# Side-chain substitutions in a minibinder for a Micrococcales protein

The target, a putative sensory transduction regulator or one domain of it: MTRPGAGWVTRVRRAARGRGAGRAEPPERPTPLTTERVAAELARRGYHFRTSPGQITGTWDGHRVWFRLLGDENEILQVRGRWGDDLPAERRTVLLRAVNDWNRDRRWPRAHVEESDDRLTVWAEVSVDYEQGATSLQLEQTVTCGLASSIAFFESVDGLVALG

The starting 78-residue binder: HISLKELMEDIKELLMEGFQNGLLDDFIEVIVEELEKMNVDDFPEKDREIFKMLRKAFKENKGNPEKIFKEFMKLMSQ

Co-folded model of the target and the binder:
């Protein structure tokens, strides 16, 4: 078995970066994250959500998702999802194995199982540090990647729970 | 033969890089172009159907990064 030549990764990286650098418009200046900016992006997509200080929440495919601004300067945008409902503690070994396998092989989302009162909660998270602020494109892509990767992970959990 | 598993790991790394640098759309466009150049027959027979699904998902959803991520993550799980 051979992988595609190492050159294809270099070609993609070089070509994609060249296209970004070659756009006619000047680069957008990053600006501080605000709850209002995140809400505007979700509204642009037609999503339903609820806003409160420092966070936004809604439901995607039956899973609760929070968009949170963290850090002393609100520089971290976190997309945090909760799989459906809590699960009985009997599922601990299966869920921990699935989460560990996911985290080992994938960077997005970071997943974990939280246990409280003999109930298990499955969490997914994408967090990006925008210490210098975020452009509109960076914000849009963080929302896209956070939602899509979390839902993909939750679909794998759906399959596990259905088999069990 | 070409390793589908290694190809998918490469795509994952490239998508991550594009996302982190605000170039996700540009990375996806080039990935689509490179996947179209690859020959299905260069993959082991057992991997060819999944490769075709991968190439199709990227090409058909080029302007929709959210859908590409969703479809790609599903294929990675197989």
């Amino acid at each position: 078995m051979t992988r595609p030549g190492a050159g294809w990764v270099t070609r993609v990286r070089r070509a994609a970066r060249g296209r970004g650098a070659g756009r006619a418009e000047p680069p957008e200046r990053p600006t501080p994250l605000t709850t209002e900016r995140v809400a505007a992006e979700l509204a642009r997509r037609g999503y339903h959500f609820r806003t409160s200080p420092g966070q936004i929440t809604g439901t995607w495919d039956g899973h609760r998702v929070w968009f949170r601004l963290l850090g002393d300067e609100n520089e971290i945008l976190q997309v945090r999802g909760r799989w459906g409902d809590d699960l009985p503690a009997e599922r601990r070994t299966v869920l921990l194995r699935a989460v560990n396998d996911w985290n080992r092989d994938r960077r997005w989302p970071r997943a974990h199982v939280e246990e409280s009162d003999d109930r298990l909660t499955v969490w997914a998270e994408v967090s990006v540090d925008y210490e210098q602020g975020a452009t509109s494109l960076q914000l849009e892509q963080t929302v896209t990647c956070g939602l899509a990767s979390s839902i993909a992970f939750f679909e794998s959990v759906d399959g596990l729970v259905a088999l069990g | 033969h070409i390793s589908l598993k290694e190809l998918m790991e490469d795509i994952k790394e490239l998508l991550m890089e594009g996302f982190q640098n605000g170039l996700l759309d540009d990375f996806i466009e080039v990935i689509v172009e490179e996947l179209e150049k690859m020959n299905v027959d260069d993959f082991p027979e057992k991997d060819r159907e999944i490769f075709k699904m991968l190439r199709k998902a990227f090409k058909e959803n080029k302007g929709n990064p959210e859908k590409i991520f969703k479809e790609f993550m599903k294929l990675m799980s197989q």

The target site includes an arginine-rich helix bearing Trp8 and Val12, a loop around Trp108, and a helical face running from Gln138 to Glu155. All structures and outcomes here are computed predictions, untested by experiment. Each variant changes the binder and is compared with the parent, the best design so far.

## L7V and F19M

In binder helix 1, Leu7 touches target Trp8, while Phe19 lies against target Trp108, Val128, Gln141, Thr142 and Cys145. Is this variant predicted to bind better, worse or the same?

Far better, and it becomes the parent. Val7 adds target Pro4, and Met19 keeps Gln141, Thr142 and Cys145. Flexible methionine may fit more easily than a ring, though neither substitution is isolated.

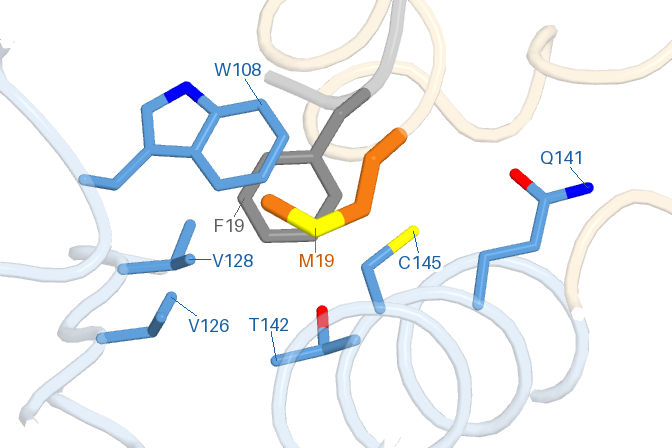
F19M near target Trp108, Gln141 and Cys145, with the old side chain gray, the new orange and target residues blue. These views use one predicted model apiece and draw its polar contacts as dashes; the text goes by what most predictions agree on, which may be fewer bonds.

## D10A

Binder Asp10 pairs with target Arg3, hydrogen-bonds to Trp8 and touches Val9. Does alanine raise, lower or preserve predicted binding?

It roughly preserves it, so the parent stays. Ala10 only touches Trp8, suggesting that those polar bonds are dispensable.

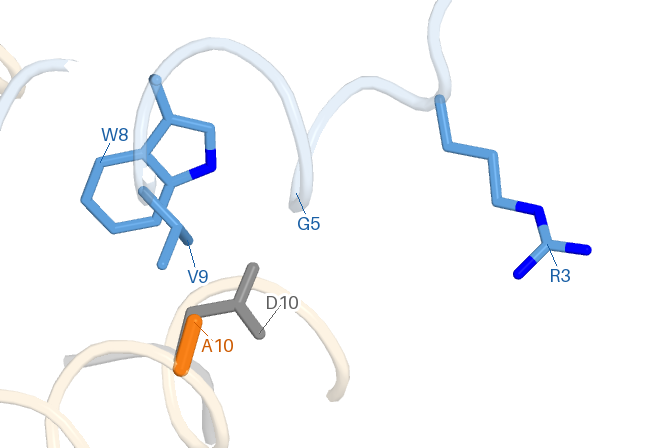
D10A beside target Arg3, Trp8 and Val9.

## V7Q, D10I and E34D

Binder Val7, Asp10 and helix 2's Glu34 surround target Trp8, with Glu34 also reaching Val12 and Arg11. How does this variant compare in predicted affinity?

It falls short of the parent. Gln7 keeps its neighbors, Ile10 loses the polar bonds, and Asp34 holds Arg11 but leaves Val12. Since Ala10 was tolerated, polar Gln7 or shortened Asp34 may be the cost.

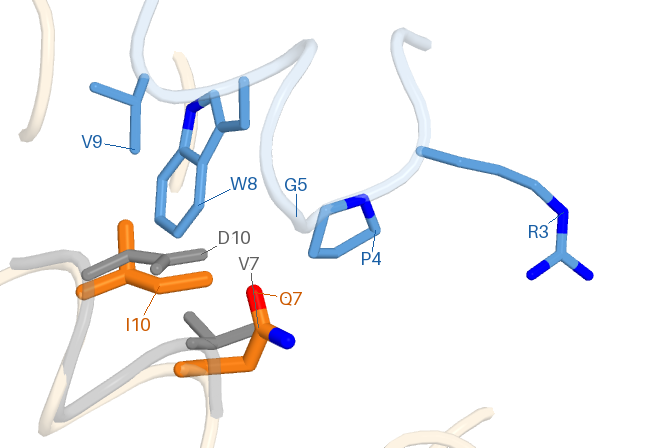
D10I and V7Q near target Arg3, Pro4 and Trp8.

## E34Q

Binder Glu34 lies against target Trp8 and Val12 and forms a salt bridge with Arg11. Does glutamine make a better binder?

No, the two are predicted to be on par, and the parent stays. Gln34 keeps the packing and hydrogen-bonds to Arg11, so reach may matter more than charge.

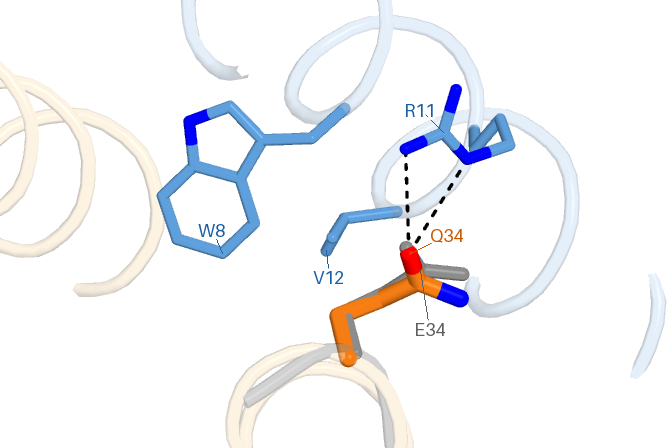
E34Q with target Trp8, Arg11 and Val12.

## E13K and L15G

In binder helix 1, Glu13 grazes target Arg107 and Leu15 grazes Trp108. Gain, loss or wash?

A predicted loss. Neither replacement keeps a steady contact. Glycine may loosen the helix, and lysine brings positive charge toward an arginine.

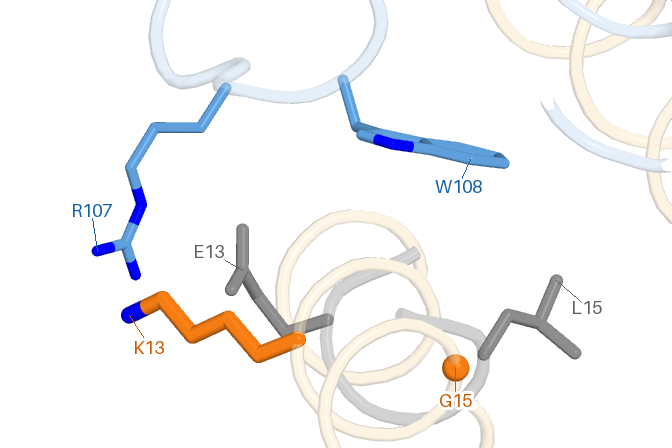
E13K and L15G near target Arg107 and Trp108.

## L24E and I31A

In binder helix 2, Leu24 touches target Gln141 and bonds to it through the backbone, while Ile31 meets Val12. Should we expect better, worse or unchanged binding?

Far worse. No reliable bound arrangement emerges, so new contacts cannot be read. Charging one hydrophobic position and trimming another could disrupt the interface or the binder's own core.

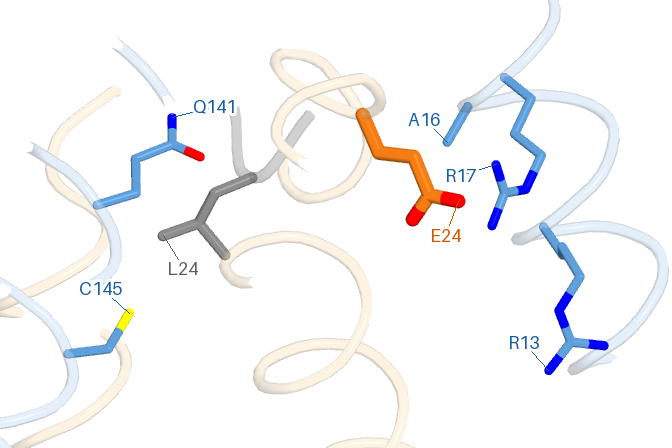
L24E, overlaid on the earlier design's pose, near target Arg17 and Gln141.

## N21D

Binder Asn21, in helix 1, only brushes target Arg17 and Gln138. Does aspartate raise, lower or preserve predicted binding?

It preserves it, leaving the parent in place. Asp21 forms a salt bridge with Arg17, perhaps offset by binder Leu24 losing its backbone bond to target Gln141.

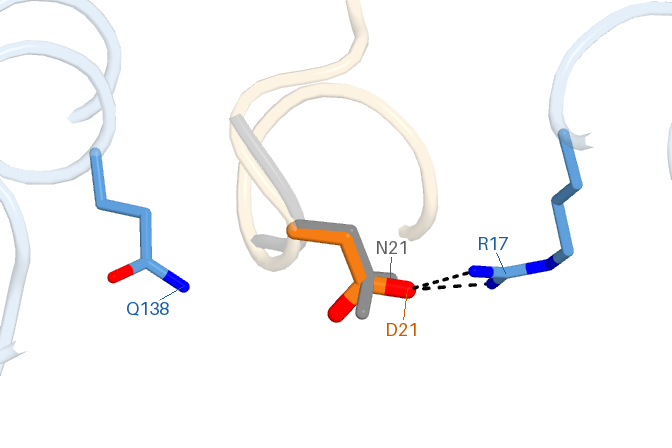
N21D beside target Arg17 and Gln138.

## M73Y

In binder helix 4, Met73 rests against target Trp102, Trp108, Ser149 and Ala152. How does tyrosine compare in predicted affinity?

It outperforms the parent and is carried forward. Tyr73 keeps Trp102, Ser149 and Ala152 and hydrogen-bonds to the Trp108 backbone. A ring with a polar tip plausibly suits this partly aromatic patch.

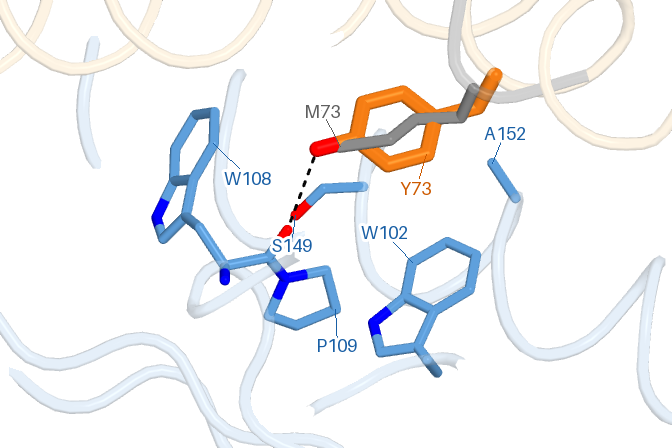
M73Y among target Trp102, Trp108, Ser149 and Ala152.

## E17Q and M19E

Binder Glu17 pairs with target Arg13 and Arg17, while Met19 nestles among Trp108, Gln141, Thr142 and Cys145. Is this variant the better binder?

No, it is predicted to be much poorer, with no dependable placement on the target. Burying a carboxylate at 19 is a likely cost, though Gln17 also gives up the charge that paired with the arginines.

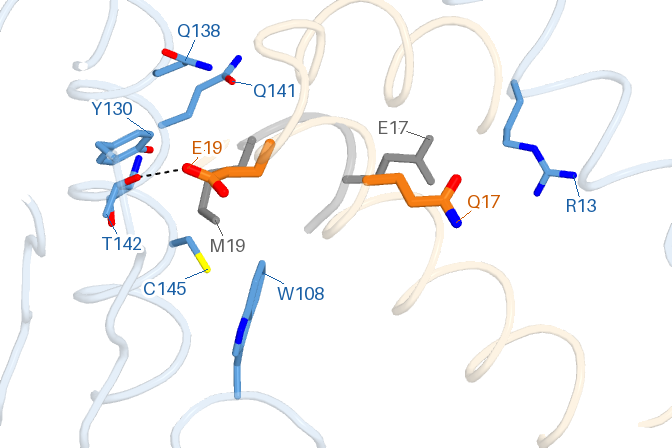
M19E and E17Q with target Arg13, Trp108, Gln141 and Cys145.

## L14F, D25E and E34D

Binder Leu14 covers target Trp8, Val9 and Val12, Asp25 skims Gln141, and Glu34 spans Trp8, Arg11 and Val12. Gain, loss or wash?

A predicted loss. Phe14 keeps its partners, Glu25 has no lasting contact, and Asp34 again leaves Val12. That recurrence casts suspicion on aspartate without isolating it.

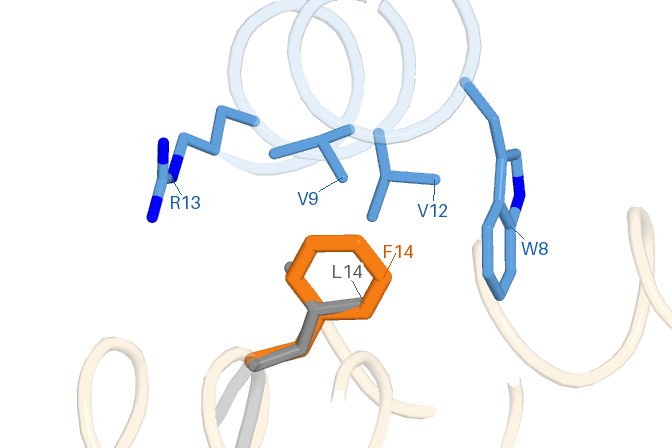
L14F against target Trp8, Val9 and Val12.

## D26E and F69V

Binder Asp26 touches target Ala16 and Arg19 and pairs with Arg23. In helix 4, Phe69 meets target Trp108, Cys145 and Ala148. Is predicted binding better, worse or the same?

Better, and both substitutions are kept. Glu26 has the same partners, while Val69 touches Ala148 and Ser149. Binder Tyr73 now lies against target Trp108, so removing the ring may make room.

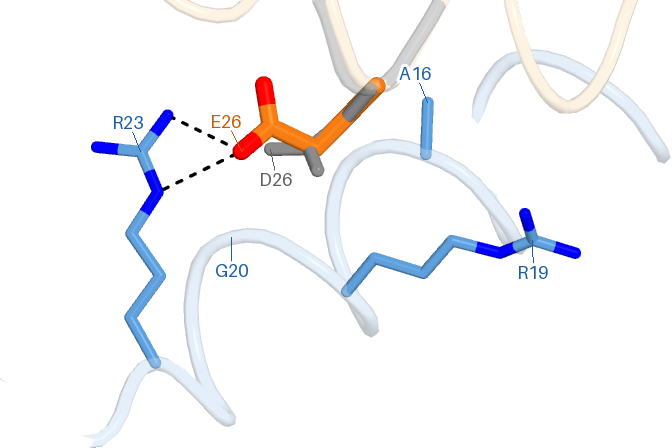
D26E near target Ala16, Arg19 and Arg23.

## M38F and Y73S

Met38, in a binder loop, touches target Trp8, while Tyr73 spans the patch around Trp102 and Trp108. Do these substitutions raise, lower or preserve predicted binding?

They roughly preserve it, and the parent stays. Phe38 adds target Pro4, while Ser73 hardly reaches its patch. Either the changes offset each other or tyrosine matters less in this parent.

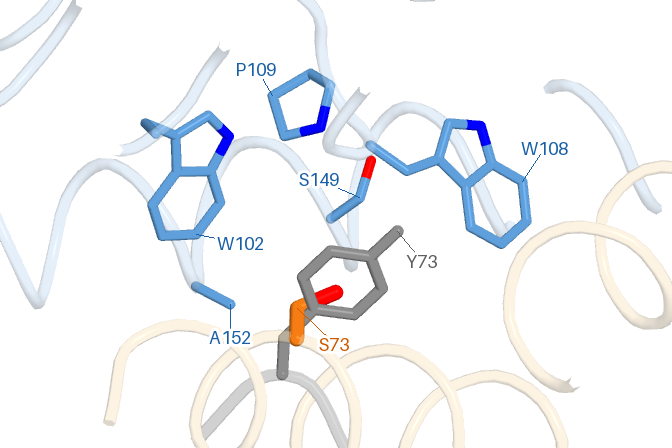
Y73S near target Trp102, Trp108 and Ala152.

## K12E, V30A and K70Y

Binder Lys12 bonds to the target's Asp105 backbone but sits near positive Arg107. Binder Val30 touches target Val12, Ala15, Ala16 and Arg19, and Lys70 touches Ala148. How does this variant compare?

It outperforms the parent in predicted affinity and replaces it. Glu12 hydrogen-bonds to the Arg107 and Trp108 backbones, Ala30 keeps only Val12, and Tyr70 covers Ile151 and Ala152 while bonding to Glu155. Relieved repulsion and added packing could both contribute.

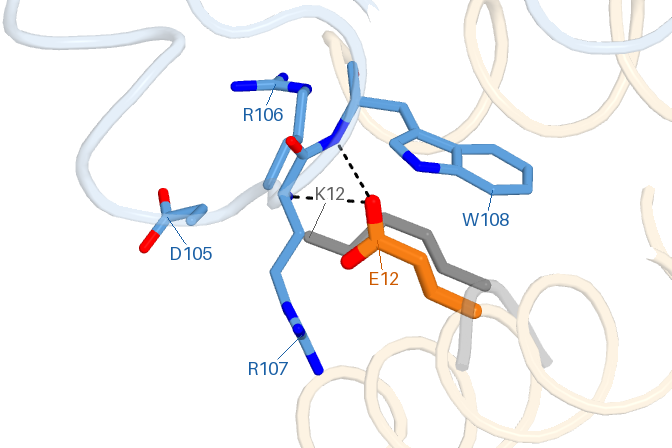
K12E beside target Asp105, Arg106, Arg107 and Trp108.

## E12L and G22E

Binder Glu12 grips the target's Arg106–Trp108 loop, while Gly22, between helices 1 and 2, bonds through its backbone to target Arg23. Is this variant the better binder?

No, it is predicted to be far poorer. Leu12 touches only Arg106, although Glu22 gains target Thr135, Leu137 and Gln138. Lost loop bonds, or strain in a turn that suits glycine, may outweigh those additions.

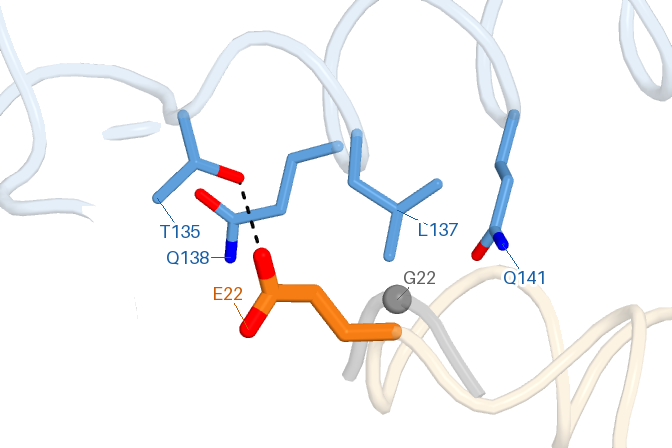
G22E near target Thr135, Leu137 and Gln138.

## E6Q and Y73N

Binder Glu6 pairs with target Arg3, while Tyr73 touches Trp102, Arg106, Trp108 and Ser149. Gain, loss or wash?

A predicted wash, so the parent stays. Gln6 loses its contact, and Asn73 touches only Ser149 and Ala152. Neither the salt bridge nor the ring seems essential here.

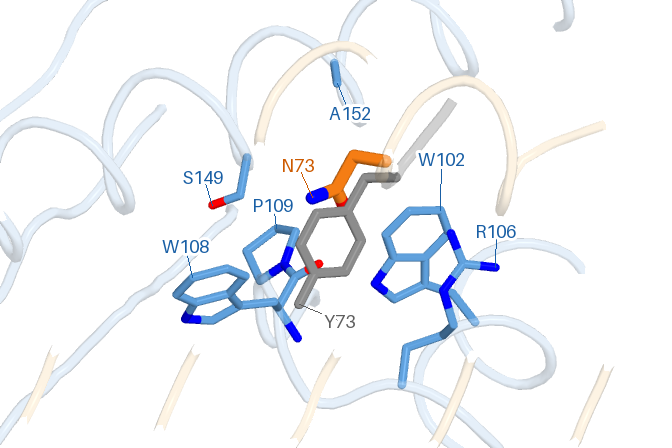
Y73N near target Trp108, Ser149 and Ala152.

## D10E, Y70H and Y73L

Binder Asp10 pairs with target Arg3, Tyr70 meets Ile151, Ala152 and Glu155, and Tyr73 borders Trp102 and Trp108. Is predicted binding better, worse or the same?

About the same, and the parent stays. Glu10 and His70 reproduce the old contacts, while Leu73 touches Trp108, Ser149 and Ala152. Similar chemistry apparently suffices.

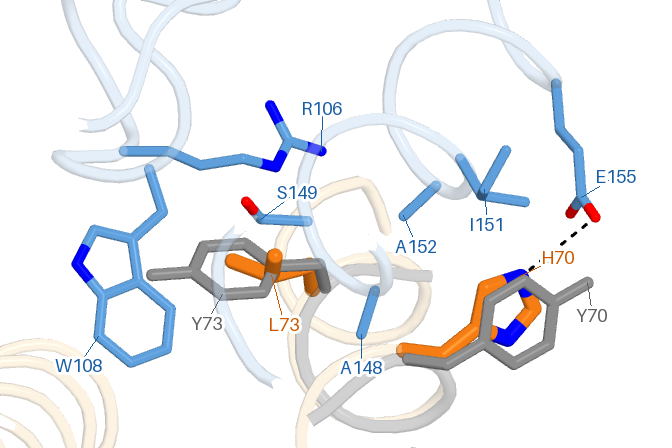
Y73L and Y70H near target Trp108, Ile151, Ala152 and Glu155.

## E13I

Binder Glu13 now forms a salt bridge with target Arg107. Does isoleucine raise, lower or preserve predicted binding?

It preserves it, with no change of parent. Ile13 lies against Arg107, so nonpolar contact may stand in for the charge pair.

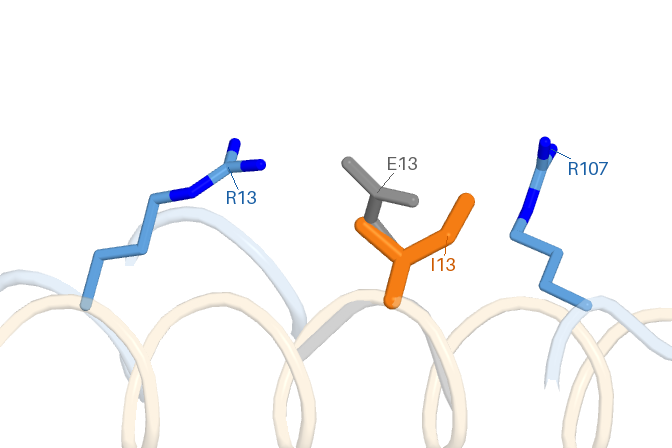
E13I with target Arg13 and Arg107.

## L14F, E26Q and E66D

Binder Leu14 covers target Trp8, Val9 and Val12, Glu26 pairs with Arg23, and helix 4's Glu66 touches Thr144. How does this variant compare in predicted affinity?

It matches the parent closely and is not kept. Phe14 retains its partners, Gln26 loses Arg23, and Asp66 pairs with target Arg45. Phenylalanine's tolerance here hints that the earlier loss with L14F came from its companions.

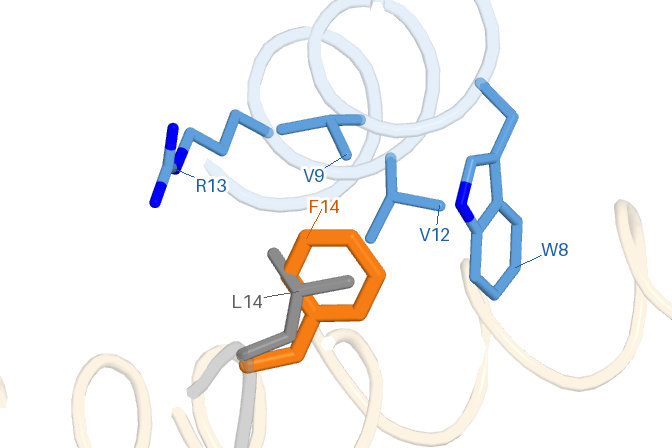
L14F beside target Trp8, Val9, Val12 and Arg13.

## What this target wants

The best design carries L7V, K12E, F19M, D26E, V30A, F69V, K70Y and M73Y, and is predicted to bind far better than the start, with a confidently modelled interface.

Its sequence: HISLKEVMEDIEELLMEGMQNGLLDEFIEAIVEELEKMNVDDFPEKDREIFKMLRKAFKENKGNPEKIVYEFYKLMSQ

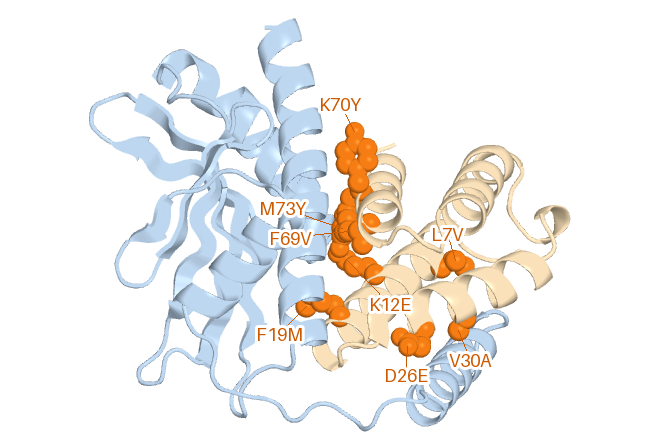
The final complex, with the target pale blue, the binder pale orange and changed side chains as orange spheres.

The predictions favor hydrophobic binder residues at 7, 14 and 31 around target Trp8 and Val12, methionine at 19 between target Trp108 and Cys145, and leucine at 24 against target Gln141. They favor glutamate at 12 for the target's Arg107 loop, and glutamate or glutamine at 34. In helix 4 they favor valine at 69 and a ring with a polar group at 70. Tyrosine improves on methionine at 73, but later parents tolerate smaller residues there.

Acidic residues complement the target's arginines, yet salt bridges from binder positions 6, 10, 13 and 21 appear optional. The predictions argue against charge at 19 or 24, glycine at 15, aspartate at 34, and replacing Glu12 with leucine or Gly22 with glutamate. Each of these warnings comes from combined substitutions, so individual blame remains an inference.